Substitutions in an antibody Fv modeled against a Spo0A homolog

The target is the stage 0 sporulation protein A homolog from Acetobacterium, possibly a single domain of it.

Target sequence: MNNQIACYIADDSSLIRKIMSGICDEMGLSVLAEYENGDSMYESLTMLERTSPDVIFLDINMPGRSGKDLLDLLLDLNPEFIIIIVSSVDDTLLIKECLELGASNFIHKNTGKNAMKEIITTTLKNNGLV

Starting Fv, numbered sequentially along each chain: VH: QVQLQQSRAELARPGASVKMSCKASGYNFTLHAIQWVKQRPGQALEWIGYILLFAGIKKNNQKFKDKATLTADKSSSTAYMQLSSLTSDDSAVYYCARYDELDAYWGQGTTLTVSS VL: DIVLTQSPAILSVTPGDSVSLSCRASQSVDIDLHWYQQRSHESPRLLITYAEHRASGIPSRFSGNGSGTDFTLNINSVETEDFGMYFCQQDSPDPDTFGGGTKLEIK

Structure prediction before any mutation:
């Protein structure tokens, strides 16, 4: 019934997940699930345990599986996923590589809430969802 | 370590313009927004706006739309704010700031005095 | 614009006292409420972010709580370096706004 944009949030920080969930609420986006790491999110998606999202907010933290590898796996699973990287990474080369791999945008965790909303809005418009 | 170094105090006449700077160091300048804030003595701080080069975004508080112009130079890691059509109400200390997840970094402030 | 109303305007205390400073928003800002300290002739210093999270390097005698419209900054056992101005700030809707401040001064 609802045309509401569905989201997943994957970040190991409970504060970041709460901030992003609050932003989604303010923008009218539906947060269907939250994950503390990308691997558990990927496992959940492959098992079809819940409704798939339109948008994934993904932290690309580095230990273990690289965020680039996870990004590849998610887009292999569904190339229509709109993946917005939300991370404290300051490595511009890594960020450019994620965008080249198919991430839709990047938000630094310390960008400020109003700027985060603007980046999300632009990303949704560029992908025809608003 | 993150550091924001602001330009020196300014003295200006009414009707003039001034351009202040905020030089950033210790981090990747383009990935973080630089906020600007006005503080007049005995009054609440006022948010002016921000600039974020990576996303190509800048935004002003509507109150400052025609007063403040925000720019930045990637090569020098410097943010700028130009104040135009100065009046005595523009006399204040102006801060640049960068927010972190659990921290905030503020410049030392630039004092502007507008007098005839 | 969201108006943040701080009370009391002035709080006079003796070092060692514990105090609570109030910030009330004109409409809900959820948890997007932040507390700053500003000593005379200094830049603001972030104390508490997102209502209850201490900024890096802030002593544990500072704590915050609240959500929605009513927020409190607590200072347990005030020390001499704590005297100065305290502001709340919200960044939920545009524009960001600040409270008028509470001056914490020595009795």
């Amino acid at each position: 019934m609802n045309n509401q944009i569905a989201c997943y949030i994957a970040d190991d920080s409970s504060l970041i997940r709460k901030i992003m969930s609050g932003i989604c609420d303010e923008m009218g986006l539906s947060v269907l699930a939250e994950y503390e790491n990308g691997d558990s999110m990927y496992e959940s998606l492959t098992m079809l345990e819940r409704t798939s999202p339109d948008v994934i907010f993904l932290d690309i933290n580095m230990p273990g599986r690289s965020g680039k590898d996870l990004l590849d796996l998610l887009l292999d699973l569904n190339p229509e996923f709109i993946i917005i990287i939300v991370s404290s990474v300051d490595d511009t080369l890594l960020i450019k590589e994620c965008l080249e791999l198919g991430a839709s945008n990047f938000i630094h965790k310390n960008t400020g809430k109003n700027a985060m909303k603007e980046i999300i809005t632009t990303t949704l418009k560029n992908n025809g969802l608003v | 370590q993150v550091q924001l170094q602001q330009s020196r105090a300014e003295l200006a006449r009414p009707g003039a313009s001034v351009k202040m700077s905020c030089k950033a160091s210790g981090y990747n300048f383009t990935l973080h927004a630089i906020q600007w804030v006005k503080q007049r003595p005995g009054q609440a701080l006022e948010w002016i706006g921000y600039i974020l080069l990576f996303a190509g975004i800048k935004k002003n508080n509507q109150k400052f739309k025609d007063k403040a112009t925000l720019t930045a130079d990637k090569s020098s890691s410097t943010a700028y704010m130009q104040l135009s059509s100065l009046t005595s109400d523009d006399s204040a200390v102006y801060y640049c700031a960068r927010y972190d997840e659990l921290d905030a970094y503020w410049g030392q402030g630039t004092t502007l005095t507008v007098s005839s | 614009d969201i108006v943040l109303t701080q009370s009391p305007a002035i709080l006079s205390v003796t070092p060692g006292d514990s105090v609570s400073l109030s910030c009330r928003a004109s409409q809900s800002v959820d948890i997007d409420l932040h507390w700053y300290q500003q000593r005379s002739h200094e830049s603001p210093r972030l104390l508490i972010t997102y209502a209850e999270h201490r900024a890096s390097g802030i002593p544990s005698r500072f704590s915050g709580n609240g959500s929605g419209t009513d927020f409190t900054l607590n200072i347990n056992s005030v020390e001499t370096e704590d005297f100065g101005m305290y502001f709340c700030q919200q960044d939920s809707p545009d524009p960001d706004t600040f409270g008028g401040g509470t001056k914490l001064e020595i009795k």

All structures were modeled, and the binding outcomes are predictions drawn from them rather than measurements.

What VH L31T/F54L/E101S did to predicted binding was leave it about as it was. At VH 31, threonine traded leucine's packing against target D90 and I95 for a hydrogen bond to D90, while neighboring VH H32 lost its own bond to D90. VH L54 still lay against target I95 and F106, and VH S101 kept the backbone hydrogen bond to target N110. The starting design remained the baseline.

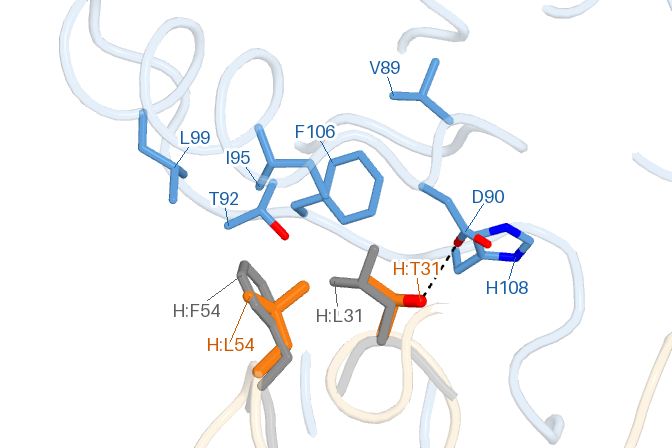
VH L31T and F54L near target D90, I95 and F106, with old side chains in gray, new ones in orange and target residues in blue. Throughout, dashed lines are the polar contacts of just the one model drawn; a bond that most other predictions lack is treated as absent in the text.

Modeling suggested that, upon VH F54M/I57D/Y99I, the binder lost a great deal of affinity. The mutant could not be placed reliably, so its contacts are unknown. In the baseline, VH F54 rested on target I95 and F106, VH I57 on E118 and I119, and VH Y99 only grazed N110. An aspartate beside target E118 might be repelled, but no single substitution could be blamed.

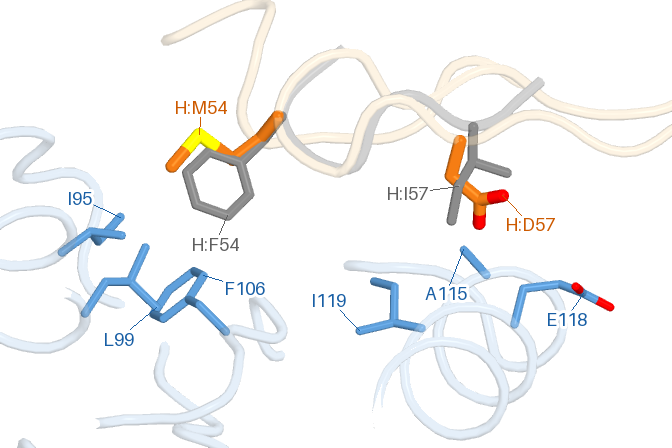
VH I57D and F54M with target I95, F106, E118 and I119.

Under VH E101I, the interface was predicted to become stronger. The glutamate in this CDR-H3 position had offered only a backbone hydrogen bond to target N110. Isoleucine kept that bond and added packing against target L15, I16, I19 and K109. This largely nonpolar patch probably suited a hydrocarbon side chain better than a charge, which is costly to bury. The mutant became the baseline.

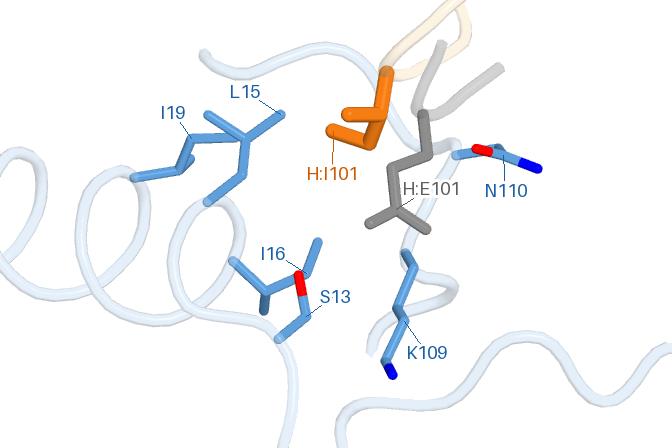
VH E101I with target L15, I16, I19, K109 and N110.

The variant combining VH Q35S/Y50N/I101L with VL D94T came out about level in predicted affinity. VH L101 held target L15, I16 and N110 but no longer reached I19 or K109. VH N50 gave up the tyrosine's contacts with target N114 and A115, and VH 35 made no lasting contact in either form. VL T94 kept a hydrogen bond to target N114 while removing a negative charge near E118. New packing by VH H32 on target N110 and VH I57 on A115 may have offset the losses. The baseline stood.

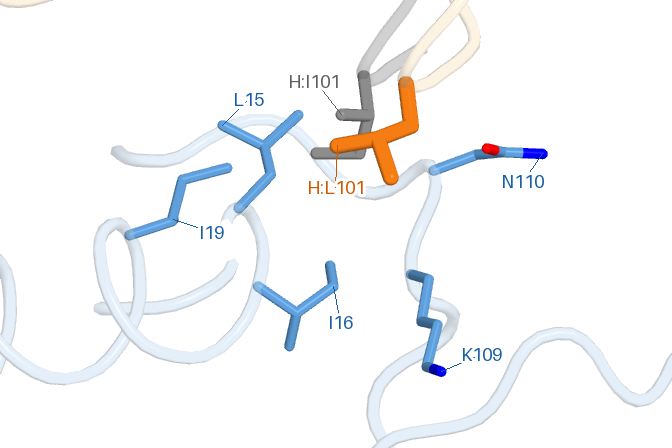
VH I101L with target L15, I16, I19, K109 and N110.

VL D91N left predicted binding essentially as it was. Aspartate and asparagine alike only brushed target K113 and N114, so the charge at this CDR-L3 position apparently mattered little. The substitution was not kept.

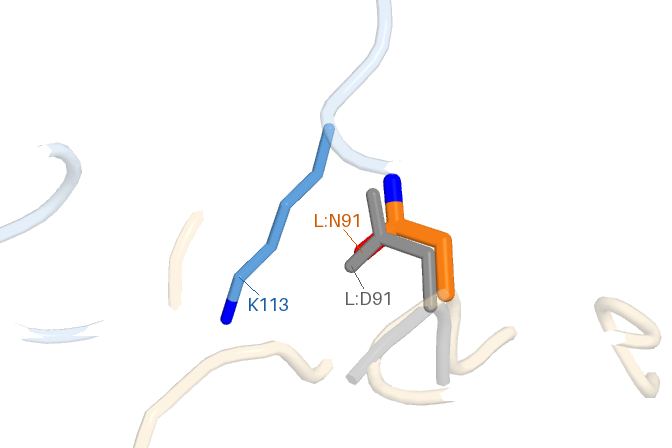
VL D91N beside target K113.

Modeling suggested that the binder retained its affinity upon VL D94Q. Glutamine still leaned against target N114 but lost the aspartate's hydrogen bond to it, while removing the like charge near target E118. The two effects may have canceled, and the baseline stayed.

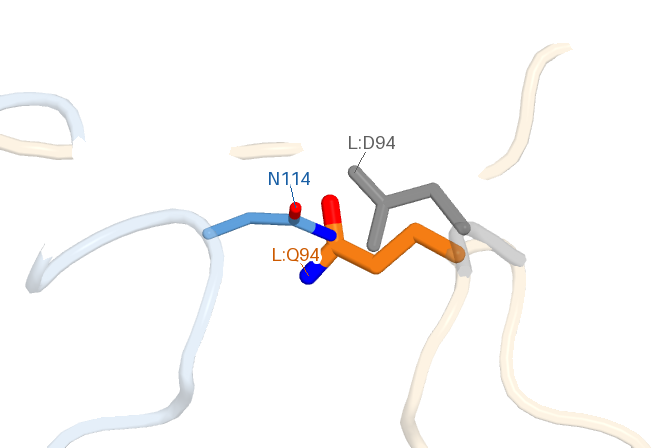
VL D94Q beside target N114, with the old binder laid onto the new pose.

Under VH N28T with VL D32Q/S92D, the modeled interface became neither stronger nor weaker. VH T28 preserved the contacts with target D90 but lost a hydrogen bond to T92, which VH L31 now touched. VL Q32 gave up a salt bridge to target K113 and removed a charge near E26. VL D92 replaced serine's hydrogen bonds to target E26 and K117 with salt bridges to K113 and K117, but itself sat near E26. In effect, a negative charge had moved between loops, and the mutant was set aside.

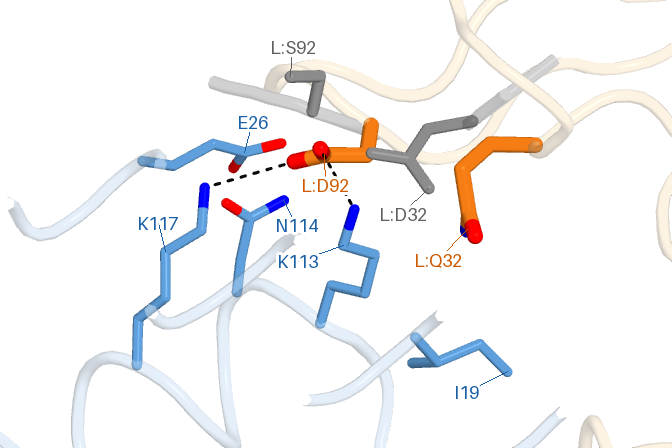
VL S92D and D32Q with target E26, K113 and K117.

The variant VH Y27Q showed a predicted loss of affinity and was dropped. Both residues made only glancing contact with target D90, so the contacts did not explain the loss. The aromatic ring may have supported the shape of CDR-H1.

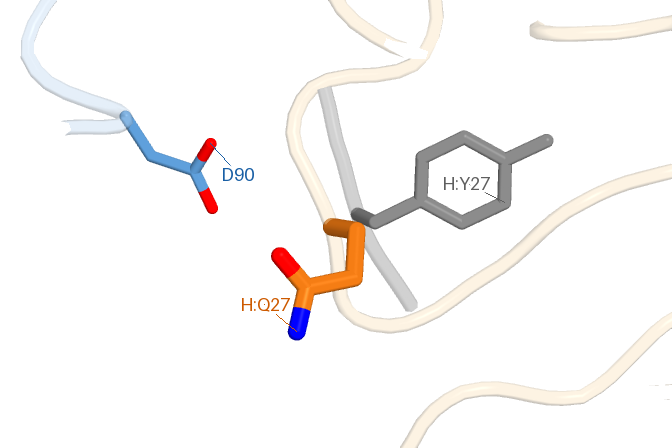
VH Y27Q near target D90.

What VH Y50R with VL D32E/Y50N/D96T did to predicted binding was weaken it. VH R50 added a salt bridge to target E118, and VL E32 kept the one to K113. However, VL N50 lost the tyrosine's packing against target L15 and I19, VL T96 lost a hydrogen bond to N114, and VH I101 lost its backbone bond to N110. Uncovering the nonpolar patch was a plausible cost, though it was not tested alone. The baseline held.

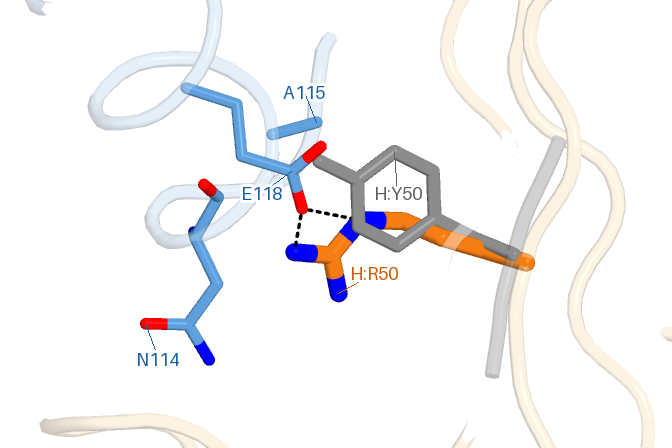
VH Y50R with target N114, A115 and E118.

Modeling suggested that, upon VH L52A, the binder lost affinity. This CDR-H2 leucine had lightly touched target T111, A115 and I119, and alanine kept no steady contact. Elsewhere, VH H32 gained a hydrogen bond to target H108 and VL D94 lost one to N114. Leucine probably filled space or braced its neighbors, and it stayed in the baseline.

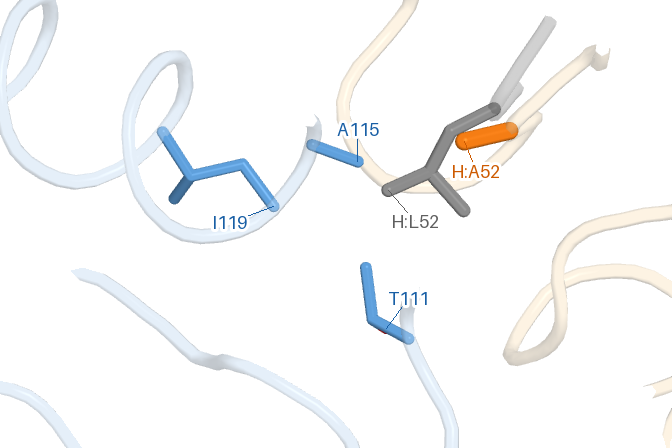
VH L52A with target T111, A115 and I119.

Under VH N28T/F54W with VL D94E, the interface was predicted to strengthen. VH W54 set a larger ring against the same target residues, I95 and F106. VH T28 again held target D90 without the bond to T92. VL E94 touched target N114 without the hydrogen bond but was no longer close to E118, and VL S92 gained contact with K113. Since N28T and other changes at VL 94 had appeared in neutral mutants, tryptophan was a likely but unproven contributor. All three substitutions entered the baseline.

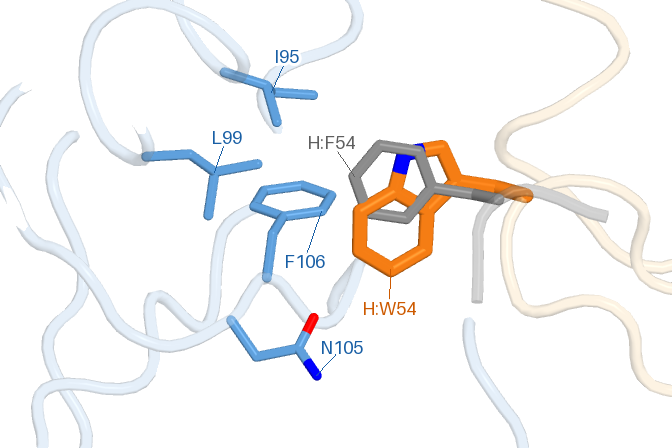
VH F54W with target I95, L99 and F106.

The variant VH Y27Q, made on this new baseline, again gave a predicted affinity loss. The faint contact with target D90 disappeared, while VH L31 gained one with F106. The contacts still offered little explanation, but the repeated result supported a structural role for the tyrosine, which was retained.

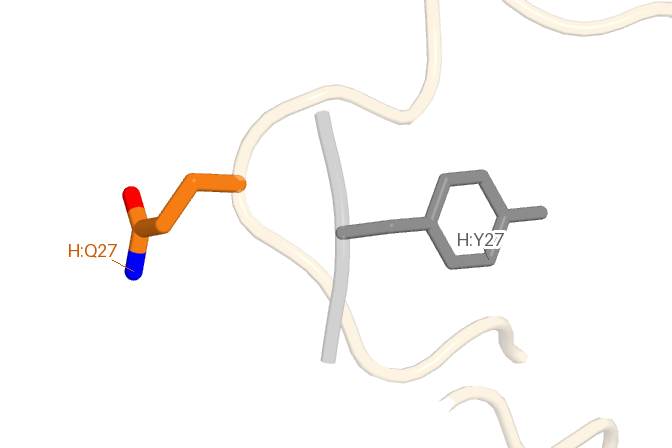
VH Y27Q, with the old binder laid onto the new pose and no target residue near enough to draw.

What VH A33P/I57L with VL I31F/S92D did to predicted binding was strengthen it. VH P33 met target T111, where alanine had made no steady contact, and adjacent VH H32 gained a hydrogen bond to N110. VH L57 added target I119 to its contacts with A115 and E118, and VL F31 extended from target K18 onto I19. VL D92 again bridged to target K113 and K117 despite nearby E26, this time with VL D32 still present. Broader packing and added charge pairing could both have helped. All four were carried forward.

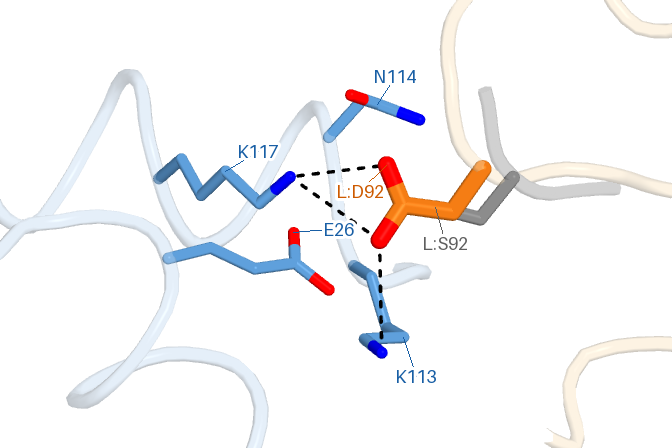
VL S92D with target E26, K113 and K117.

Modeling suggested that the binder lost affinity upon VH P33H. Proline had sat snugly against target T111, whereas histidine only skimmed N110, T111 and G112. VH T28 and H32 gained contacts with target D90, but VH L57 lost I119 and VL D91 lost a backbone hydrogen bond to N114. The bulkier ring probably fitted poorly and shifted the surrounding loops, so proline stayed.

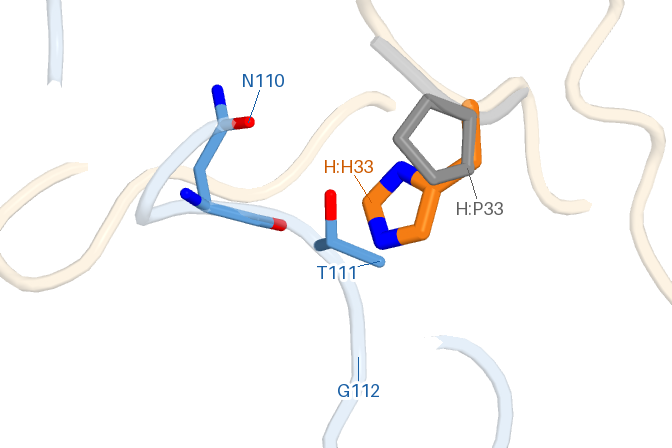
VH P33H with target N110, T111 and G112.

Under VH I101S, the modeled interface became weaker. Serine formed a hydrogen bond to the backbone of target K109 but gave up the packing against L15, I16 and K109 and the bond to N110. VH H32 also lost target N110, and VH W54 lost a hydrogen bond to the F106 backbone. A small polar residue presumably left the patch uncovered, consistent with serine having brought no evident gain over glutamate earlier. Isoleucine was kept.

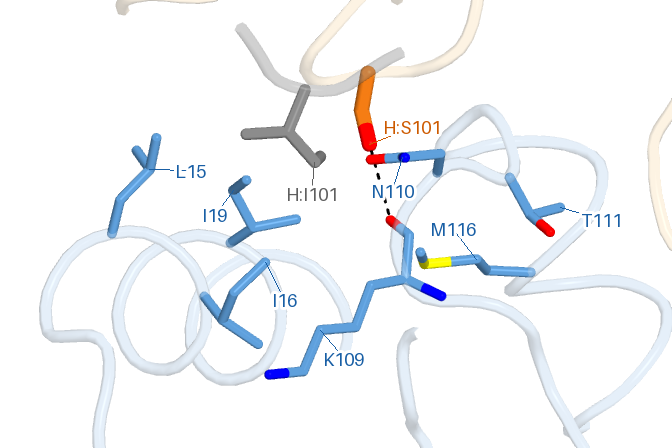
VH I101S with target L15, I16, K109 and N110.

The best design overall carried VH N28T/A33P/F54W/I57L/E101I and VL I31F/S92D/D94E. It had a confidently modeled interface and was predicted to bind far better than the starting Fv.

Final sequence: VH: QVQLQQSRAELARPGASVKMSCKASGYTFTLHPIQWVKQRPGQALEWIGYILLWAGLKKNNQKFKDKATLTADKSSSTAYMQLSSLTSDDSAVYYCARYDILDAYWGQGTTLTVSS VL: DIVLTQSPAILSVTPGDSVSLSCRASQSVDFDLHWYQQRSHESPRLLITYAEHRASGIPSRFSGNGSGTDFTLNINSVETEDFGMYFCQQDDPEPDTFGGGTKLEIK

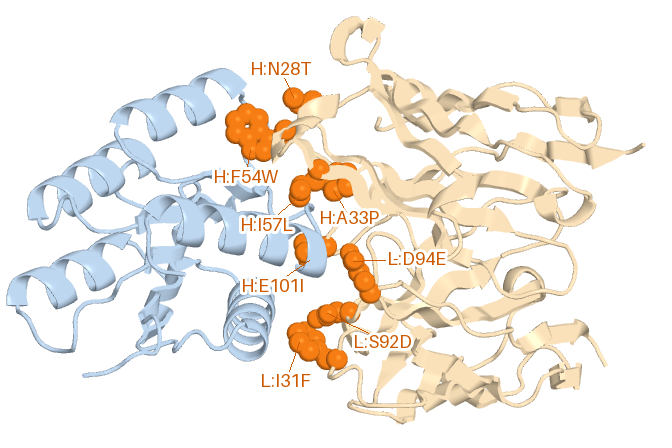
The final complex, with the target in pale blue, the binder in pale orange and side chains that differ from the start as orange spheres.

For this target, the predictions favored covering nonpolar surfaces. The clearest case was the patch around target L15, I16 and I19, which called for a sizable aliphatic residue at VH 101, flanked in the best design by aromatics at VL 31 and VL 50. On evidence from combined substitutions, target I95, L99 and F106 suited tryptophan at VH 54, and A115 and I119 suited an aliphatic residue at VH 57. Target T111 favored compact proline over histidine at VH 33.

Around that packing, the best model held target D90 and N110 through hydrogen bonds from VH T28, H32, D100 and the backbone of I101. It paired target K113 and K117 with acidic residues at VL 32 and VL 92, and target E118 with VH K59, though mutants with added salt bridges did not reliably improve. The predictions argued against a small polar or acidic residue at VH 101, against histidine at VH 33 and, less certainly, against aspartate at VH 57 or losing the VL Y50 ring. They also favored keeping VH Y27 and L52, which mattered despite their slight contact with the target.